# Nanobody variants against an Acinetobacter family 108 glycoside hydrolase

The target is a glycoside hydrolase family 108 protein from Acinetobacter, possibly a single domain of it. The site is a helical surface that mixes aromatic and aliphatic side chains with acidic and basic ones. The binder is a nanobody (VHH). All structures and binding outcomes here are computed, not measured.

Target sequence: VARANGFKGNMRDLPLDVAKAIYRKNYWTAPRFDQVNAVSSAVAEELLDTGVNCGTGFAKPLLQRALNLLNNNGKAGWPDLSVDGIYGPATLNALKTYLVKRGKEGEKVLVRVLNIMQGQRYIEICERNPSQEQFFYGWI

Starting nanobody: DVQLQASGGGSVQAGGSLRLSCVASQNIFRFITLGWYRQVPGSQRERVALILDDLTFYAGSVEGRFTISRDNAKNSIYLQMNNLKPEDSAVYYCRASRSQPYWGQGTQVTVSS

This is the structural model for those sequences.
């Protein structure tokens, strides 16, 4: 029931240790952002941030959408991915291929695309519910 | 109502060290991620370091030189900055996130060559 890295209370208070382990599972391991991290820590960290603030269900498809936008209509070396939030070999290989092709500069571009998609989400939230505008400046 | 207060900035020469502190008004275990960002005027804030549970993440430009840590008893987050370089000069902000981000006030770090 309690998991990994010291849940038996040897590093943290028992209820808080359990809560922290659930956070790592839900926001890092289950969405497979740890698998993205093996390829690019910058991309994984951006996805983590979006997942924590906007939900992992929202965050996971964004990588696939971004890689599809960057594949030059399939001509760049990988076909369009299914935008399903499931990070299997096709998604991870597309990311690897993209980074081999574009290097560090491409990594920055990809992170920028993901950040723009997150920003659009914040815009939509506030337009749908104006009471949230009090937080918007800090979100962007 | 979440308040974060960052401190510990100052001026040092290149190669020097500084330790930044950030005190939260709430138990920091309530947040999913804790982190430090920095900003140079005219640029966007850059993520420097992040904690999720026991996992830590660092920007490539600071890896090996900076260490993020937490002290739950003091509701505090720290950034130990070693071997500082002039390009590390910036306003540093702590951040805590749970469903939305909360920002501390900045603390200025100036590294002279």
């Amino acid at each position: 029931v309690a998991r990994a890295n010291g849940f038996k209370g040897n590093m943290r208070d028992l209820p808080l240790d359990v809560a922290k382990a659930i956070y790592r599972k839900n926001y890092w391991t289950a969405p497979r952002f740890d698998q993205v991290n093996a390829v690019s820590s910058a991309v994984a960290e951006e996805l983590l941030d979006t997942g924590v603030n906007c939900g992992t269900g929202f965050a996971k498809p964004l990588l696939q959408r971004a890689l599809n936008l960057l594949n030059n209509n399939g001509k760049a070396g990988w076909p369009d991915l299914s935008v399903d939030g499931i990070y299997g070999p096709a998604t991870l290989n597309a990311l690897k291929t993209y980074l081999v092709k574009r290097g560090k500069e491409g990594e920055k571009v990809l992170v920028r695309v993901l950040n723009i998609m997150q920003g659009q989400r914040y815009i939509e939230i506030c337009e749908r519910n104006p009471s949230q505008e009090q937080f918007f400046y800090g979100w962007i | 109502d979440v308040q974060l207060q960052a401190s510990g900035g100052g001026s040092v020469q290149a190669g020097g060290s500084l330790r930044l502190s950030c005190v939260a008004s709430q138990n920091i275990f309530r947040f999913i991620t804790l982190g430090w960002y920095r900003q140079v005027p005219g640029s966007q804030r850059e993520r420097v370091a992040l904690i999720l549970d026991d996992l830590t993440f660092y920007a490539g430009s600071v890896e090996g030189r900076f260490t993020i840590s937490r002290d739950n008893a003091k509701n505090s987050i720290y950034l130990q900055m070693n071997n500082l370089k002039p390009e590390d000069s910036a306003v540093y902000y702590c951040r805590a996130s749970r469903s939305q981000p909360y920002w501390g006030q900045g603390t200025q770090v100036t590294v002279s060559s």

Residues are numbered sequentially along each chain, not by an antibody scheme. At the start, CDR1 and CDR2 lie against the target's Tyr23, Tyr27, Trp28 and Leu48, while CDR3 reaches its Asn53 and Trp139. Each variant is made from the baseline, the best design so far, and compared with it.

## 1. P101R

Pro101, in the binder's CDR3, rests against the target's Asn53 and Trp139. With arginine there, the modelled interaction gets much weaker.

Arg101 keeps those neighbours, forms a salt bridge with target Asp49 and hydrogen-bonds to Gln118, Tyr122 and the Trp139 backbone. However, binder Gln100 loses its hydrogen bond to Trp139. Proline may hold the loop in a shape that matters more than the added polar contacts.

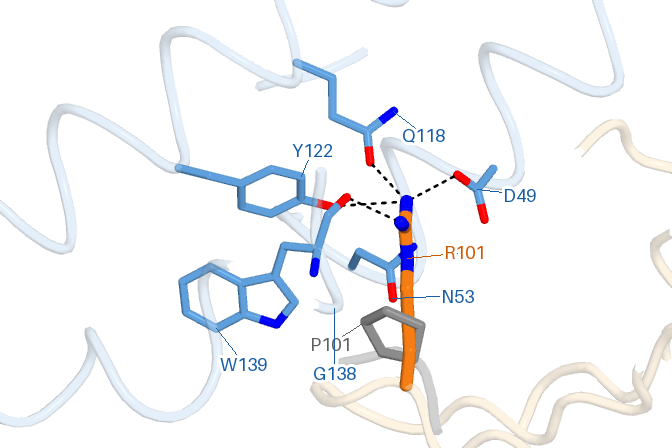
P101R near target Asp49, Asn53 and Trp139, with the old side chain gray, the new one orange and target residues blue. Only one of the repeated predictions is pictured each time, with dashes for its possible hydrogen bonds; the text goes by what most predictions agree on, which may be fewer bonds.

## 2. I32P

The binder's Ile32, in CDR1, touches target Tyr23, Tyr27 and Val52. Proline makes the modelled interaction stronger, and I32P enters the baseline.

Pro32 meets the same residues, and the backbone of binder Phe29 and Arg30 now hydrogen-bonds to target Tyr23. The ring probably steadies CDR1 in a suitable conformation while preserving the hydrophobic contact.

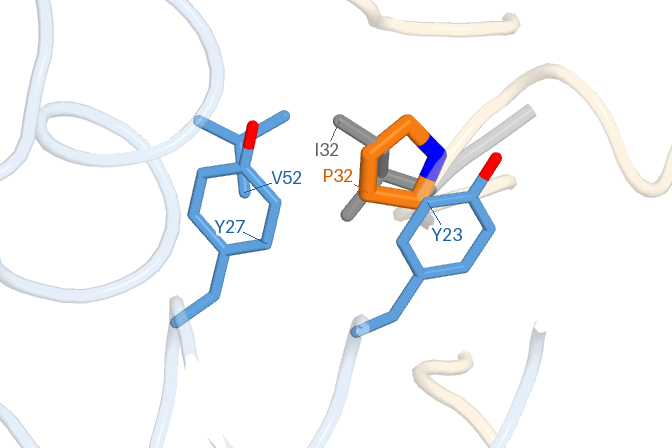
I32P beside target Tyr23, Tyr27 and Val52.

## 3. D53F/F57L/P101M

In CDR2, binder Asp53 lies against target Lys20 and pairs with Arg24, while Phe57 covers target Trp28, Glu45 and Leu48. Binder Pro101 contacts target Asn53 and Trp139. The modelled interaction weakens sharply with these swaps.

No reliable pose emerges, so the new contacts are unknown and no single swap can be blamed.

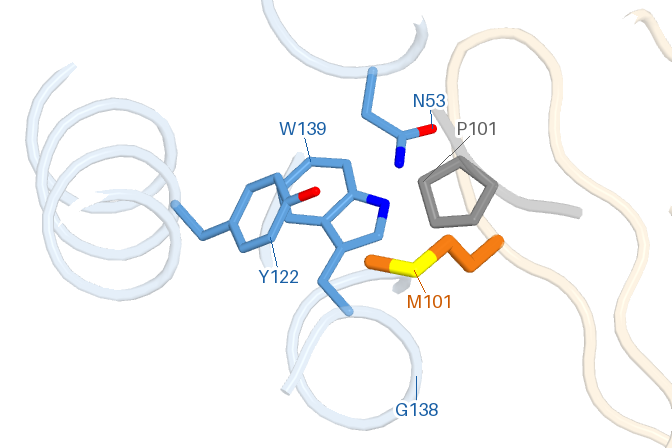
P101M with target Asn53, Tyr122 and Trp139.

## 4. F31T/D53T/F57L

Binder Phe31, in CDR1, only grazes target Tyr23. Binder Asp53 meets target Lys20 and Arg24, and Phe57 meets Trp28, Glu45 and Leu48. The result is a far weaker modelled interaction.

Again the nanobody cannot be placed with confidence. This variant and the previous one both remove Asp53 and the ring of Phe57, which casts suspicion on both changes without separating them.

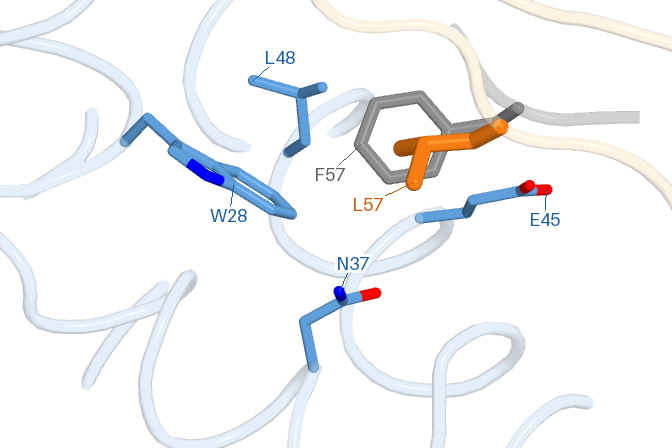
F57L near target Trp28, Glu45 and Leu48.

## 5. S97W

Ser97, in the binder's CDR3, hydrogen-bonds to target Asn53. Tryptophan leaves the modelled interaction much weaker.

Trp97 touches target Val52, Asn53 and Trp139, but the serine's hydrogen bond is gone, as is the backbone bond between binder Ser99 and target Val52. Binder Thr33 shifts from target Leu48 to Val52, and binder Leu52 leaves Trp28. The bulky ring seems to push the surrounding interface out of register.

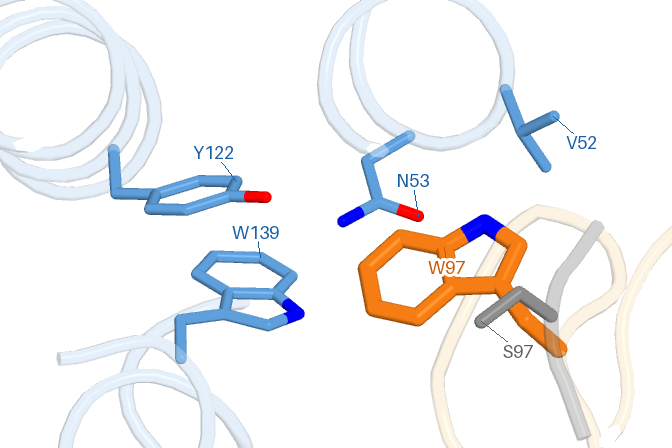
S97W among target Val52, Asn53 and Trp139.

## 6. R30F/F57I/P101W

Binder Arg30, in CDR1, sits against the like-charged target Arg12 and bonds through its backbone to Tyr23. Binder Phe57 covers target Trp28, Glu45 and Leu48, and Pro101 meets Asn53 and Trp139. Together the swaps greatly weaken the modelled interaction.

Phe30 still touches target Arg12 but lacks the Tyr23 bond, Ile57 falls short of Leu48, and Trp101 adds a hydrogen bond to Asp49. Binder Ser99 and Trp103 lose their bonds to the target backbone, and binder Asp53 loses its salt bridge. These scattered losses probably outweigh the gains.

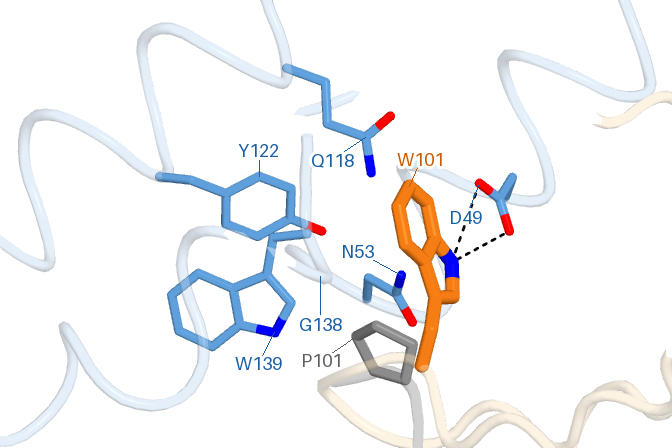
P101W near target Asp49, Asn53 and Trp139.

## 7. L55I/Q100R

The binder's Leu55, in CDR2, touches target Arg24 and Trp28. Its Gln100, in CDR3, lies on target Trp139 and hydrogen-bonds to it. The modelled interaction gets stronger, and both swaps are carried forward.

Ile55 keeps the same partners. Arg100 gives up the hydrogen bond but spans target Phe135 and Trp139, and the binder's framework Arg47 gains contact with target Asp49. Arginine's flat charged group suits aromatic faces, which may help, though neither swap is tested alone.

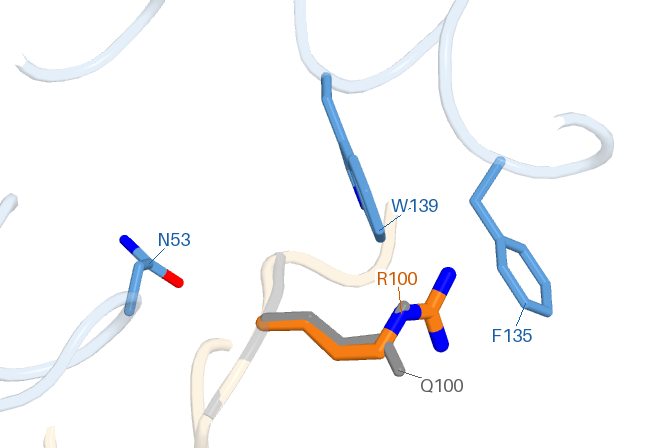
Q100R beside target Phe135 and Trp139.

## 8. R95L/S97K/S99K

In the binder's CDR3, Arg95 forms a salt bridge with target Asp49, Ser97 hydrogen-bonds to Asn53, and Ser99 bonds backbone to backbone with Val52. Replacing them gives a much weaker modelled interaction.

The pose is too uncertain to read. Long lysines may crowd a loop that approaches the target closely, but their effect cannot be separated from that of R95L.

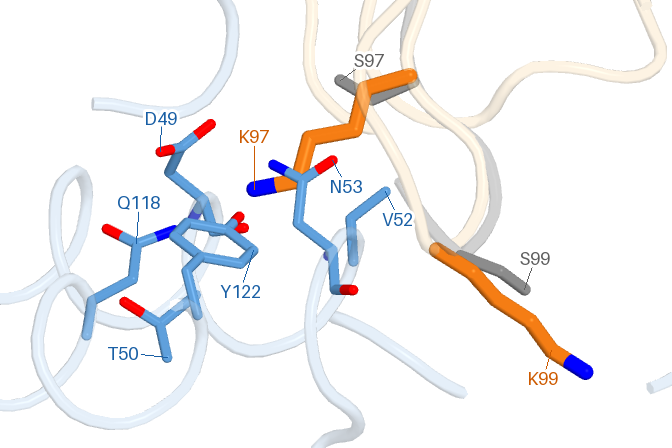
S97K and S99K laid onto the earlier design's pose, near target Asp49, Val52 and Asn53.

## 9. R30L/L52Y/R100Y

Binder Arg30 lies near target Arg12 and bonds to Tyr23. Binder Leu52, in CDR2, touches target Tyr23, Trp28 and Leu48, and Arg100 spans Phe135 and Trp139. This combination makes the modelled interaction far weaker.

Leu30 keeps the Tyr23 bond. Tyr52 meets target Arg24, Tyr27, Trp28 and Leu48, and hydrogen-bonds to the backbone of Tyr23 and Arg24. Tyr100 retains only Trp139, and the binder's framework Trp103 lets go of target Gly138. One possibility is that accommodating the Tyr52 hydroxyl shifts the nanobody at the expense of its far edge.

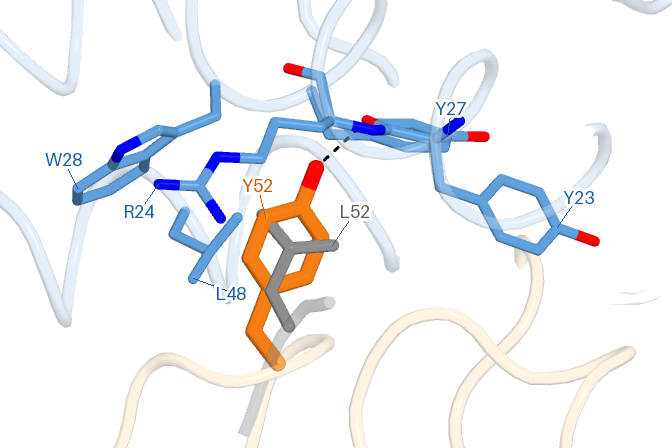
L52Y among target Tyr23, Arg24, Tyr27, Trp28 and Leu48.

## 10. D53L

Binder Asp53 now forms salt bridges with target Lys20 and Arg24. Leucine on its own weakens the modelled interaction considerably.

Leu53 touches target Lys20 and Tyr23 but cannot pair with a charge. Binder Phe29 loses its backbone bond to Tyr23, and binder Leu52 loses contact with that same ring. The disturbance around Tyr23 may matter as much as the missing charge.

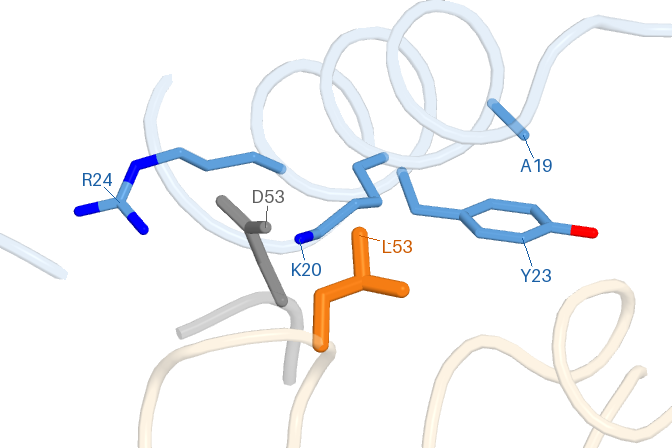
D53L near target Lys20, Tyr23 and Arg24.

## 11. D53E

The same binder aspartate, paired with target Lys20 and Arg24, becomes glutamate. The modelled interaction is essentially unchanged, and the baseline keeps Asp53.

Glu53 rests against Lys20 without forming either salt bridge. Those particular ion pairs therefore look dispensable, although a negative charge near the basic patch may still help.

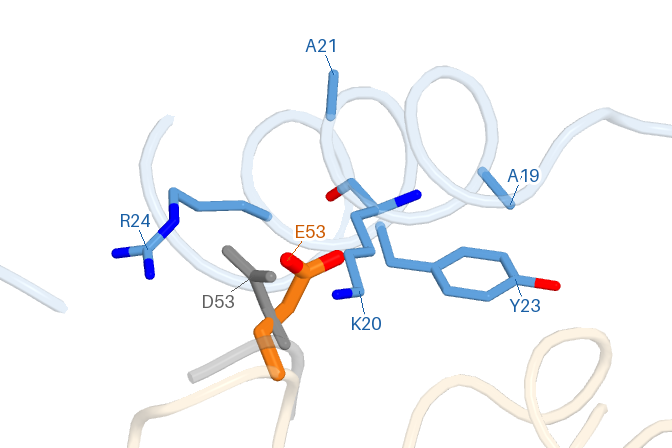
D53E near target Lys20 and Arg24.

## 12. L52F/D53L/R95S

Binder Leu52 contacts target Tyr23, Trp28 and Leu48. Binder Asp53 pairs with target Lys20 and Arg24, and Arg95 with Asp49. The modelled interaction strengthens, and all three swaps join the baseline.

Phe52 extends the old contacts to target Arg24 and Tyr27, while Leu53 lies along Lys20, Tyr23 and Arg24. Ser95 has no lasting partner. Binder Phe29 gains contact with target Lys20 and Tyr23, and binder Arg30 is no longer close to Arg12.

D53L was costly alone, so its effect depends on context. Plausibly Phe52 completes a hydrophobic cluster around Tyr23 that leucine can join, but R95S may also contribute.

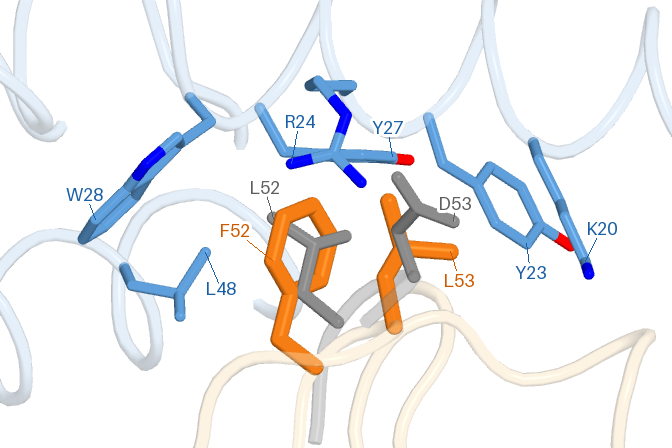
L52F and D53L with target Lys20, Tyr23, Arg24, Tyr27 and Trp28.

## 13. F29H/L53D/P101A

Binder Phe29, in CDR1, covers target Leu16, Ala19, Lys20 and Tyr23 and bonds to Tyr23 through its backbone. Binder Leu53 meets target Lys20, Tyr23 and Arg24, and Pro101 meets Asn53 and Trp139. Here the modelled interaction gets weaker.

His29 keeps only Leu16, and Ala101 trades the proline's contacts for a backbone bond to target Asn53. Binder Asp53 regains its salt bridges, but Arg30 returns to the like-charged target Arg12. The ion pairs apparently fail to make up for the lost nonpolar contact.

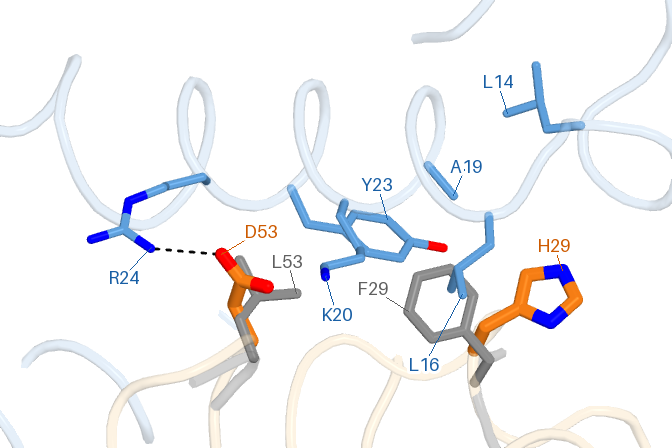
F29H and L53D near target Leu16, Lys20, Tyr23 and Arg24.

## 14. R100F

Binder Arg100 spans target Phe135 and Trp139. With phenylalanine the modelled interaction holds level, so arginine stays.

Phe100 keeps Trp139 and touches target Gln132 in place of Phe135. Covering the tryptophan seems to matter more here than carrying a charge.

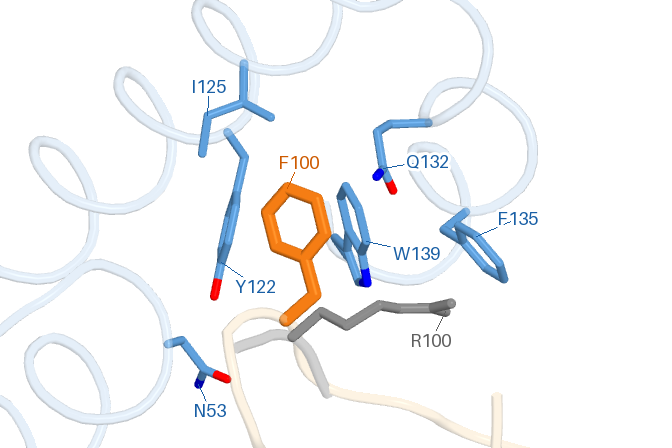
R100F near target Gln132, Phe135 and Trp139.

## 15. F29L/S99N

Binder Phe29 covers target Leu16, Ala19, Lys20 and Tyr23, and Ser99 bonds to the backbone of Val52. The modelled interaction is about as strong as before, and neither swap is kept.

The Leu29 side chain reaches only Leu16, yet its backbone bond to Tyr23 survives, as does the bond from Asn99 to Val52. These backbone links may count for more than the side chains.

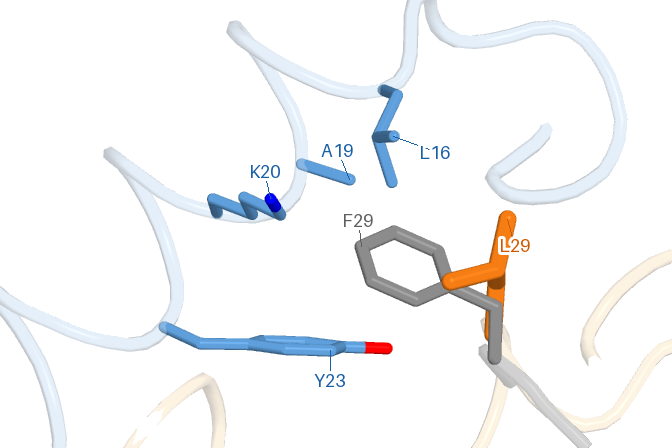
F29L beside target Leu16, Ala19, Lys20 and Tyr23.

## 16. F29H/F52Y

Binder Phe29 lies along the target helix from Leu16 to Tyr23, and Phe52 sits among Tyr23, Arg24, Tyr27, Trp28 and Leu48. A much weaker modelled interaction follows these swaps.

No dependable pose is found. Both swaps add polarity to a hydrophobic cluster, and each appeared in an earlier weakened variant, but neither is isolated.

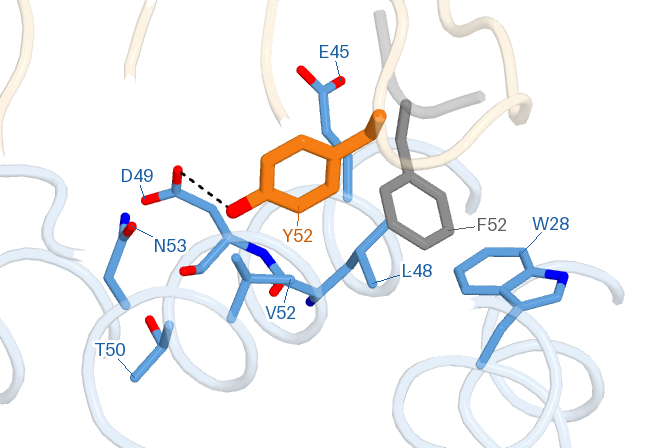
F52Y with target Trp28, Leu48 and Val52.

## 17. R30Q

Binder Arg30 contributes a backbone hydrogen bond to target Tyr23. Glutamine makes no appreciable difference to the modelled interaction, and the baseline stands.

Gln30 keeps that bond, touches target Arg12 and hydrogen-bonds to Asn10. These additions at the rim appear to be worth little.

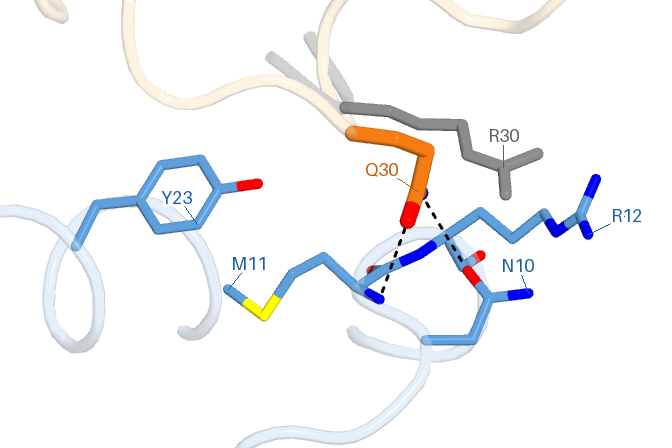
R30Q near target Asn10, Arg12 and Tyr23.

## The final design

The best design is variant 12, carrying I32P/L52F/D53L/L55I/R95S/Q100R. Its modelled interaction is much stronger than that of the starting nanobody, and its interface is predicted with confidence.

Final nanobody: DVQLQASGGGSVQAGGSLRLSCVASQNIFRFPTLGWYRQVPGSQRERVALIFLDITFYAGSVEGRFTISRDNAKNSIYLQMNNLKPEDSAVYYCSASRSRPYWGQGTQVTVSS

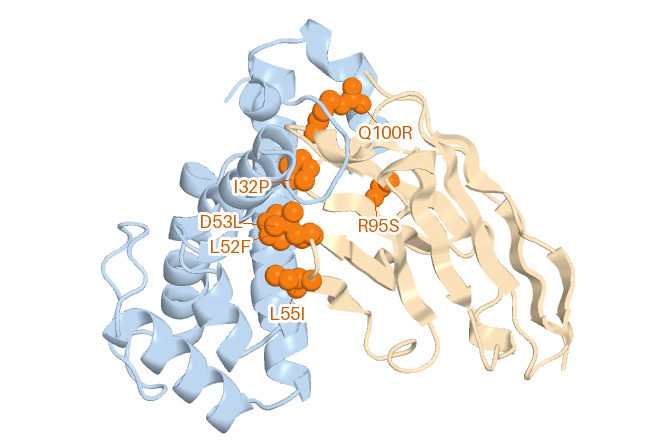
The final complex, with the target pale blue, the binder pale orange and side chains that differ from the start as orange spheres.

## What this target wants

The predictions favor nonpolar cover over the target's Tyr23, Tyr27, Trp28 and Leu48, supplied by binder Pro32, Phe52, Ile55 and Phe57. Leu53 fits in the company of Phe52 and Ser95; without them, an acidic residue does better. Binder positions 29 and 30 tolerate some change in variants that keep their backbone bonds to target Tyr23.

In CDR3, the predictions favor a small polar residue at 97, an intact backbone bond from 99 to target Val52, arginine or phenylalanine at 100 over target Trp139, and proline at 101. In the final model, framework Arg47 pairs with target Glu45, Glu46 and Asp49, binder Asp54 pairs with Arg24, and Trp103 holds Gly138, though none of these was varied.

The clearest things to avoid are tryptophan at binder position 97 and arginine at 101. Histidine at 29, tyrosine at 52 and loss of the ring at 57 are also suspect, on the evidence of combined swaps only. Throughout, extra contacts bring no predicted benefit when they come at the cost of the backbone hydrogen bonds that seat the loops.